The starting design is a nanobody set against a cupin from Candidatus Dactylopiibacterium carminicum. All structures and outcomes here are computed, so every effect on binding is a prediction and none is a measurement.

Target sequence: METEVEFLGTNEFKTLSNPGVVSTQLLSPHNSLSERVTLTRAVVAPGAIQKRHTHNSSEQIWIAIEGRGTLLLANDATHPITAGDVARFADGEVHGFVNDSEVDFVYLSVTSPPINFSYAYRKES

Starting nanobody: QVQLQESGGGLVQAGGSLRLSCAVSGSISDIDVMDWYRQAPGKQRELVASLEDDGDTYYADSVKGRFTITRDNAKNTVYLQMNSLKPEDTAVYYCHALKILNLAFDMYDDYWGQGTQVTVSS

The two are predicted to dock like this:
């Protein structure tokens, strides 16, 4: 088998849900040969709040695809984000998000090193 | 605040056994997953074993049947029992704790220990 190129279709993606958000695992060690990144797509409903948090051992990059909202940053700082914008959070940087608009906010995130989602894959099967 | 401290590493002959310990400061009851990772020289860090708060376990194929992850809630400690050790198991072993806040938002807190060296001689 040629193992250098992978093509993943939508039937290979696991979807995770919490109130106000649906996220789709596009590529990670759980569904691919890649061991370097987690790639997700998230859809955030109007009014939903992602509380401030950190990823202490991974950098995360957001690519805003659709909609708009407000990033919640360290020291109660905020920053607007809209489709087309990119945000990068280094290891340990505080980030969160509120969709203070009337439309869904859609973003892709790249996290490296990958997030261990083994728990979700075993619990929700 | 959770802090992790590994112990129990060392030098062992192939075929031997070691038990690693990870002492957890803070509340272990708030932790959803306890893991052991390892990193050999020149290699990427790899997941070795996981223990979930409901008792479910996971093991990498390379260690399945030889390694066992357990915990003692009274001692706030997680163990990795390593049997039938091979030179290929030589690595720095790291304890890792995961607290999941909102999985769909990938909201979690994670904590790493400092690592303990395991060396398996042939």
């Amino acid at each position: 088998m040629e193992t250098e190129v992978e093509f993943l279709g939508t039937n290979e993606f696991k979807t995770l849900s919490n109130p106000g958000v649906v996220s789709t695992q596009l590529l990670s060690p759980h569904n691919s040969l890649s061991e370097r990144v987690t790639l997700t797509r998230a859809v955030v409903a109007p009014g939903a709040i992602q509380k401030r948090h950190t990823h202490n051992s991974s950098e995360q990059i957001w690519i805003a695809i659709e909609g708009r909202g407000t990033l919640l940053l360290a020291n109660d700082a905020t920053h607007p984000i809209t489709a087309g914008d990119v945000a990068r959070f280094a290891d340990g940087e505080v980030h969160g998000f509120v969709n203070d608009s009337e439309v869904d906010f859609v973003y892709l995130s790249v996290t490296s090193p990958p997030i261990n989602f083994s728990y979700a894959y075993r619990k929700e099967s | 605040q959770v802090q992790l401290q590994e112990s129990g590493g060392g030098l062992v002959q192939a075929g031997g056994s070691l038990r690693l310990s990870c002492a957890v400061s803070g509340s272990i009851s708030d932790i959803d997953v306890m893991d052991w990772y390892r990193q050999a020289p020149g290699k990427q860090r790899e997941l070795v074993a996981s223990l979930e708060d409901d008792g479910d376990t996971y093991y990498a194929d390379s260690v399945k049947g030889r390694f066992t992850i357990t915990r003692d809630n009274a001692k706030n400690t997680v163990y990795l029992q390593m049997n039938s050790l091979k030179p290929e198991d030589t690595a720095v072993y790291y304890c890792h704790a995961l607290k999941i806040l909102n999985l769909a938002f990938d909201m979690y807190d994670d904590y790493w220990g400092q690592g303990t060296q395991v060396t398996v001689s042939s």

Residues are numbered sequentially along each chain, not by an antibody scheme. The binder's CDR3 loop makes most of the contact, reaching across the target's strands from Leu16 to Gln60. The binder's Val33, Glu52 and Ile100 gather around target Tyr119, while its framework residues Tyr37 and Trp112 hydrogen-bond to target Asn116 and Ser57. Each trial mutates the incumbent, the best binder so far.

## Trial 1: positions 105 and 106

What happens on changing phenylalanine 105 to leucine and aspartate 106 to glutamate in CDR3? The variant scores level with the starting design, which remains the incumbent. Leucine keeps contact with target Val21 and Gln50 but loses Val44 and Ile49. The longer acid retains its hydrogen bond to target Gln60 and adds bonds to Thr40, Ser109 and His55. The gains and losses may cancel.

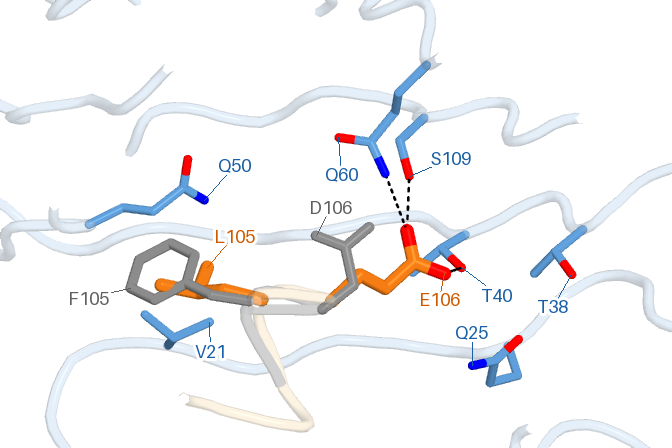
Phenylalanine 105 to leucine and aspartate 106 to glutamate near target Val21, Thr40, Gln50 and Gln60, with old side chains gray, new ones orange and target residues blue. These views use one predicted model apiece and draw its polar contacts as dashes; the text goes by what most predictions agree on, which may be fewer bonds.

## Trial 2: positions 100 and 104

How does CDR3 respond to isoleucine 100 to valine and alanine 104 to glycine? This pair scores far above the incumbent and replaces it. Valine still rests against target Tyr119. Alanine lay along target Leu16, Ser17 and Asn18, whereas glycine makes a backbone hydrogen bond to Tyr119. The binder's Arg45 and Ser50 also gain bonds to target Ser57 and Asn116. Glycine's flexibility may let the loop settle differently, though neither mutation is tested alone.

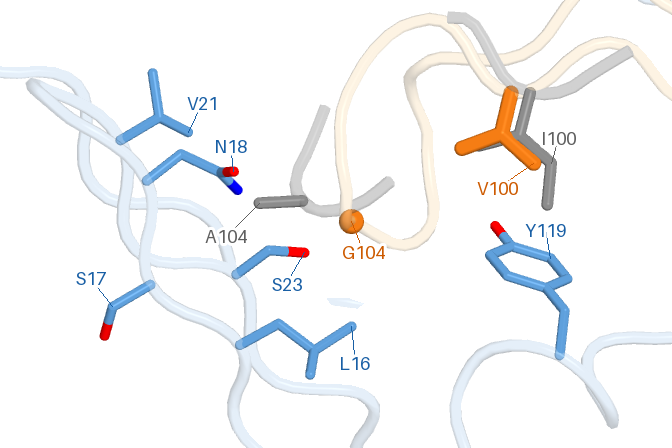
Alanine 104 to glycine and isoleucine 100 to valine, with target Leu16, Asn18, Ser23 and Tyr119.

## Trial 3: position 107

What comes of methionine 107 to glutamate, also in CDR3? It scores above the incumbent and is carried forward. Methionine touched target Gln50 and His53, and glutamate keeps only Gln50, while the binder's Arg45 gains contact with target Pro113 and the Pro114 backbone. An acid may suit these polar surroundings, but its own contacts do not explain the gain.

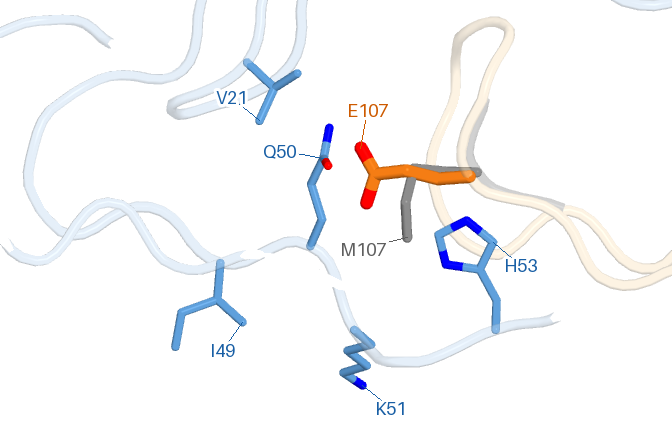
Methionine 107 to glutamate beside target Gln50, Lys51 and His53.

## Trial 4: positions 35, 104, 106 and 107

What about aspartate 35 to glycine, glycine 104 to leucine, aspartate 106 to glutamate and glutamate 107 to glycine? Together they score far below the incumbent, and the binder cannot be placed reliably. Its Asp35, in CDR1, had hydrogen-bonded to target Asn116, and its Asp106 to target Gln60, Tyr107 and Ser109. Lost bonds or crowding at position 104 could be responsible.

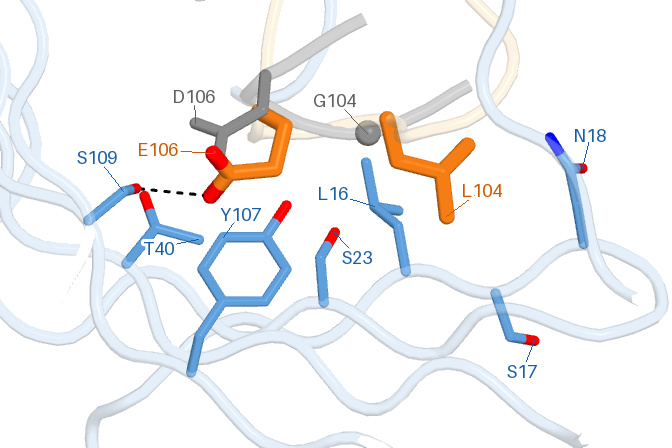
Aspartate 106 to glutamate and glycine 104 to leucine, with target Leu16, Asn18, Thr40, Tyr107 and Ser109.

## Trial 5: positions 33, 58, 98 and 106

How does the binder fare with valine 33, tyrosine 58 and leucine 98 each changed to phenylalanine, plus aspartate 106 to glycine? It lands far below the incumbent, with no dependable pose. The first three had touched the target's Ile115, Ser118 and Tyr119 patch, where new rings might not fit. Glycine also removes the side-chain hydrogen bonds at 106, so the cause is ambiguous.

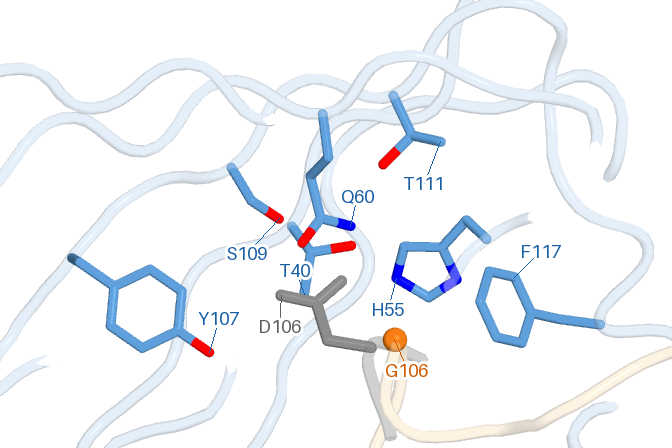
Aspartate 106 to glycine among target His55, Gln60, Tyr107 and Ser109.

## Trial 6: positions 105 and 108

What follows from phenylalanine 105 to tryptophan and tyrosine 108 to leucine? The result scores far below the incumbent, and its placement is uncertain. The binder's Phe105 by now occupies a pocket that includes target Leu16, Ser23, Phe117 and Ala120, and its Tyr108 lies against target His55, Ile115 and Phe117. Tryptophan may be too bulky for the first site, or leucine a poor substitute for a flat ring at the second.

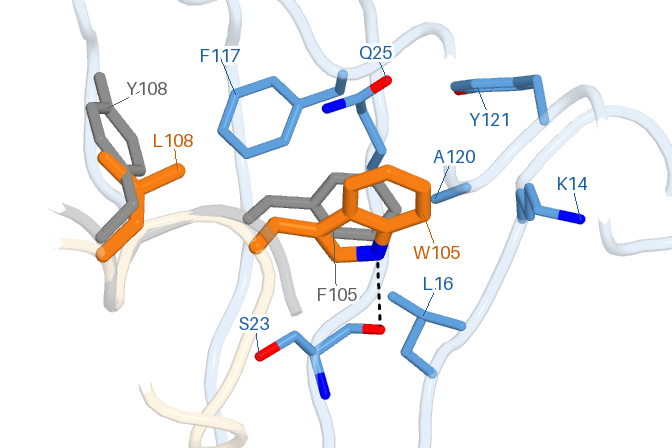
Phenylalanine 105 to tryptophan and tyrosine 108 to leucine, with target Lys14, Leu16, Phe117 and Ala120.

## Trial 7: positions 35 and 52

Where do aspartate 35 to serine and, in CDR2, glutamate 52 to phenylalanine leave the design? They leave it scoring far below the incumbent. Serine drops the hydrogen bond to target Asn116. Phenylalanine touches target Ser118, Tyr119 and Arg122, but gives up glutamate's salt bridge to Arg122 and bond to the Tyr119 backbone. Nonpolar contact seems not to repay these polar losses.

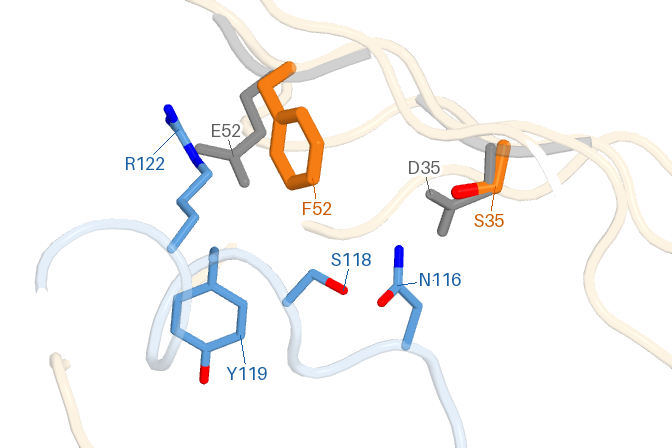
Glutamate 52 to phenylalanine and aspartate 35 to serine near target Asn116, Tyr119 and Arg122.

## Trial 8: positions 98 and 103

What is the effect of leucine 98 to phenylalanine and leucine 103 to phenylalanine in CDR3? The variant scores far below the incumbent. The ring at 98 still meets target Ile115 and Tyr119. At 103, leucine's contacts with target Leu16 and Tyr119 and its backbone bond to Asn18 give way to a glancing touch. That suggests a poor fit at 103, without clearing 98.

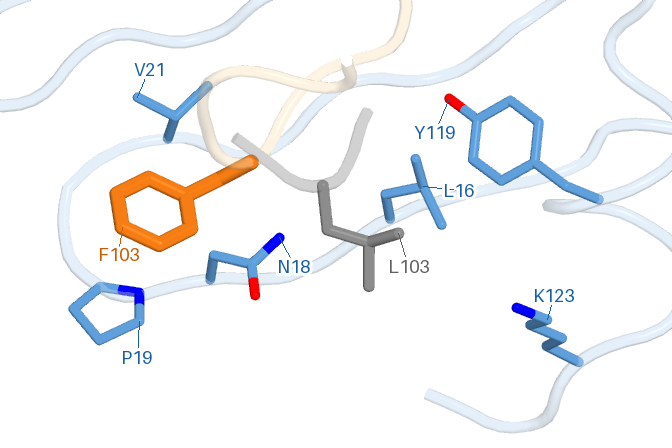
Leucine 103 to phenylalanine beside target Leu16, Asn18 and Tyr119.

## Trial 9: position 35

Does aspartate 35 to glutamate make a difference? It scores about even with the incumbent and is not kept. The longer acid preserves the hydrogen bond to target Asn116, although the binder's Arg45 and Asp54 lose contacts elsewhere. Either length of carboxylate appears to serve.

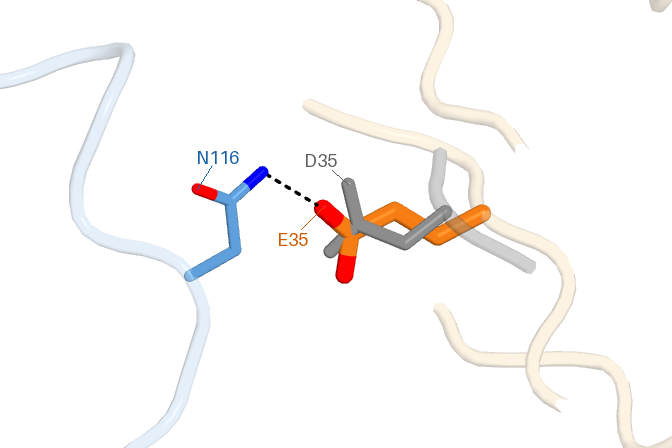
Aspartate 35 to glutamate next to target Asn116.

## Trial 10: positions 54, 56, 100 and 108

How do aspartate 54 to glutamate, aspartate 56 to tyrosine, valine 100 to alanine and tyrosine 108 to phenylalanine work together? They score far below the incumbent. Both CDR2 aspartates lose their salt bridges to target Arg122, though the new tyrosine leans against it. Alanine still touches target Tyr119, and phenylalanine keeps the ring contacts but not the hydrogen bond to target His55. Weaker charge pairing is one possible cause.

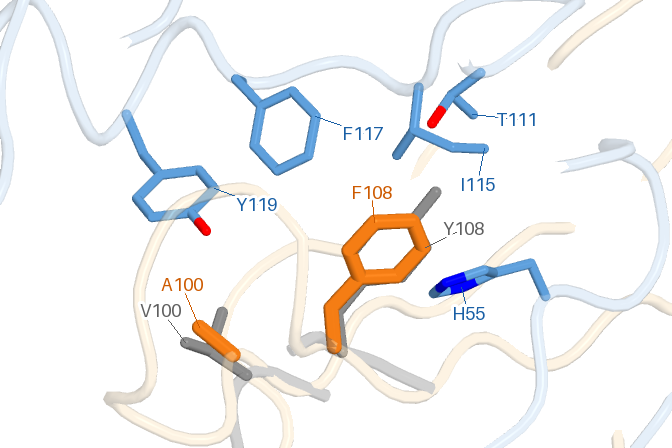
Tyrosine 108 to phenylalanine and valine 100 to alanine, with target His55, Ile115, Phe117 and Tyr119.

## Trial 11: positions 50 and 58

What do serine 50 to aspartate and tyrosine 58 to alanine do in CDR2? The design scores on a par with the incumbent, which stays. Aspartate keeps serine's bond to target Asn116 and adds a salt bridge to Arg122, but the binder's Asp54 loses its own bridge there. Alanine gives up contact with target Ser118. The arginine seems merely to have swapped partners.

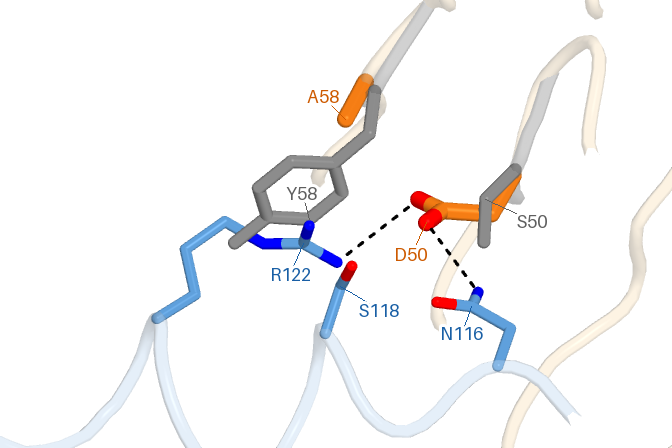
Serine 50 to aspartate and tyrosine 58 to alanine near target Asn116, Ser118 and Arg122.

## Trial 12: positions 35 and 98

And aspartate 35 to asparagine with leucine 98 to phenylalanine? This combination scores far below the incumbent and yields no trustworthy pose. Asparagine removes the charge facing target Asn116, while phenylalanine adds bulk against target Ile115 and Tyr119. Each kind of change has accompanied earlier losses, but neither is isolated.

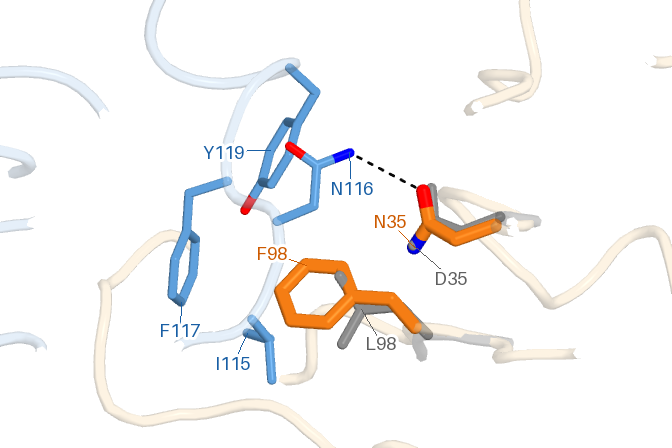
Leucine 98 to phenylalanine and aspartate 35 to asparagine, with target Ile115, Asn116 and Tyr119.

## Trial 13: positions 98, 105, 106 and 108

What results from leucine 98 to methionine, phenylalanine 105 to glutamate, aspartate 106 to glutamine and tyrosine 108 to alanine? The variant scores far below the incumbent, without a settled position on the target. It puts a charge into the pocket by target Leu16 and Phe117, neutralizes the acid near Gln60 and removes the ring against His55. Any of these could be costly.

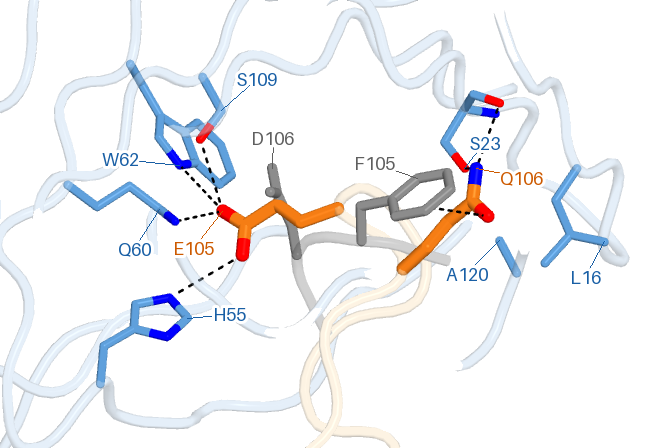
Phenylalanine 105 to glutamate and aspartate 106 to glutamine among target Leu16, Ser23, Gln60 and Ser109.

## Trial 14: position 105

What does phenylalanine 105 to tyrosine do alone? It scores far below the incumbent. Of phenylalanine's broad set of neighbors, only target Leu16 and Ser23 remain, and Phe117, Ala120 and Tyr121 are among those lost. The pocket probably lacks either room or a bonding partner for the added hydroxyl.

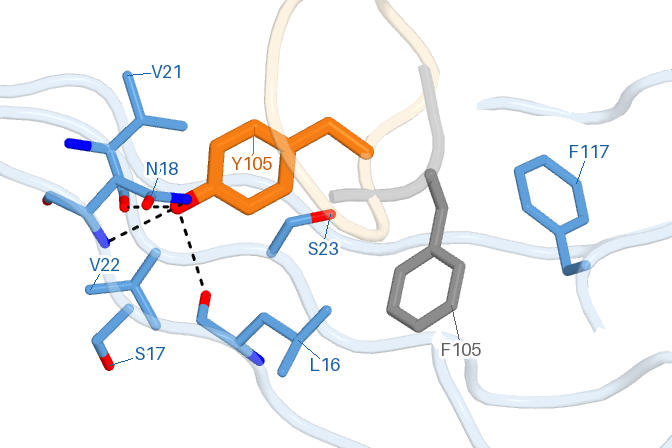
Phenylalanine 105 to tyrosine beside target Leu16, Ser23 and Phe117.

## Trial 15: positions 56, 105, 108 and 109

What happens with aspartate 56 to tyrosine, phenylalanine 105 to isoleucine, tyrosine 108 to phenylalanine and aspartate 109 to glutamine? The set scores above the incumbent and takes its place. Isoleucine sits in the pocket by target Leu16, Phe117 and Ala120 and adds backbone hydrogen bonds to Ser23 and Tyr119. Phenylalanine keeps the ring contacts and bonds to target His55 through its backbone. Glutamine adds a bond to the target's Thr54 side chain, and tyrosine trades a salt bridge for contact with target Arg122.

The mutations at 56 and 108 also appeared in trial 10, so their effect evidently depends on what accompanies them. No single mutation can take the credit.

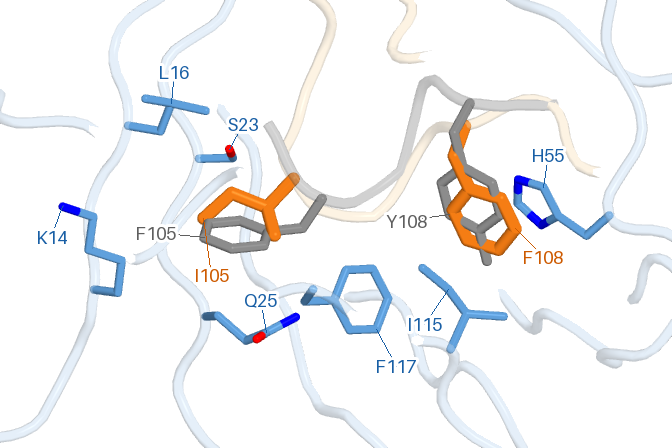
Phenylalanine 105 to isoleucine and tyrosine 108 to phenylalanine, with target Leu16, Ser23, His55 and Phe117.

## Trial 16: position 106

How does aspartate 106 to glycine fare by itself? It scores far below the incumbent, and no reliable pose emerges. The aspartate had touched target Thr40 and hydrogen-bonded to Tyr107 and Ser109, with its backbone bonded to Gln60. Glycine removes the side chain and loosens the backbone, so this residue probably anchors the loop.

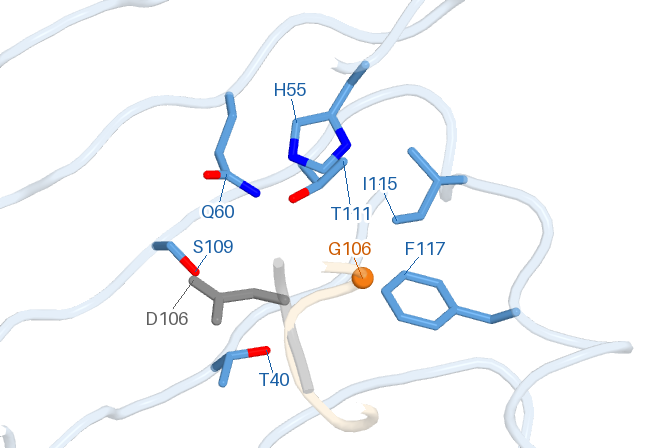
Aspartate 106 to glycine near target Thr40, Gln60 and Ser109.

## Trial 17: positions 56 and 108

What about tyrosine 56 to aspartate with phenylalanine 108 to arginine? The pair scores far below the incumbent, with the binder's position left in doubt. Aspartate at 56 paired with target Arg122 in earlier incumbents, so suspicion falls on arginine, which replaces a ring with a charge against target His55, Ile115 and Phe117.

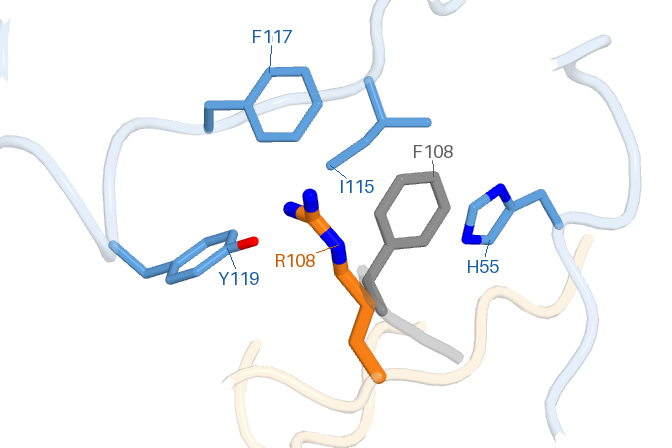
Phenylalanine 108 to arginine, laid onto the earlier design's pose, with target His55, Ile115, Phe117 and Tyr119.

## The resulting design

The best design is that of trial 15, which scores far above the start and has a confidently predicted interface. It carries Tyr56, Val100, Gly104, Ile105, Glu107, Phe108 and Gln109.

Final nanobody: QVQLQESGGGLVQAGGSLRLSCAVSGSISDIDVMDWYRQAPGKQRELVASLEDDGYTYYADSVKGRFTITRDNAKNTVYLQMNSLKPEDTAVYYCHALKVLNLGIDEFQDYWGQGTQVTVSS

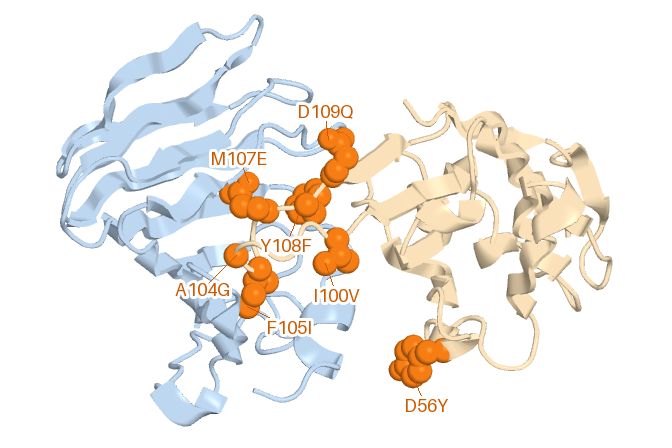
The whole final complex, with the target pale blue, the binder pale orange and side chains that differ from the start as orange spheres.

What does this target want from a binder? The predictions favor a CDR3 anchored by positions 105, 106 and 108. Position 105 suits a nonpolar side chain, isoleucine or phenylalanine, against target Leu16, Phe117 and Ala120. Position 106 favors aspartate facing target Tyr107 and Ser109, with glutamate tolerated only in the starting background. Position 108 favors an aromatic ring against target His55, Ile115 and Phe117. Glutamate is preferred to methionine at 107, and valine at 100 with glycine at 104 is favored as a pair.

Around that core, the predictions favor an acid at binder position 35 for target Asn116, acids at 52 and 54 for target Arg122, and leucines at 98 and 103, though this evidence comes mostly from combined mutations. The clearest things to avoid are tyrosine at 105 and glycine at 106. Tryptophan or a charge at 105, phenylalanine at 98 or 103, and nonaromatic residues at 108 also appear unfavorable, but were tried only alongside other mutations.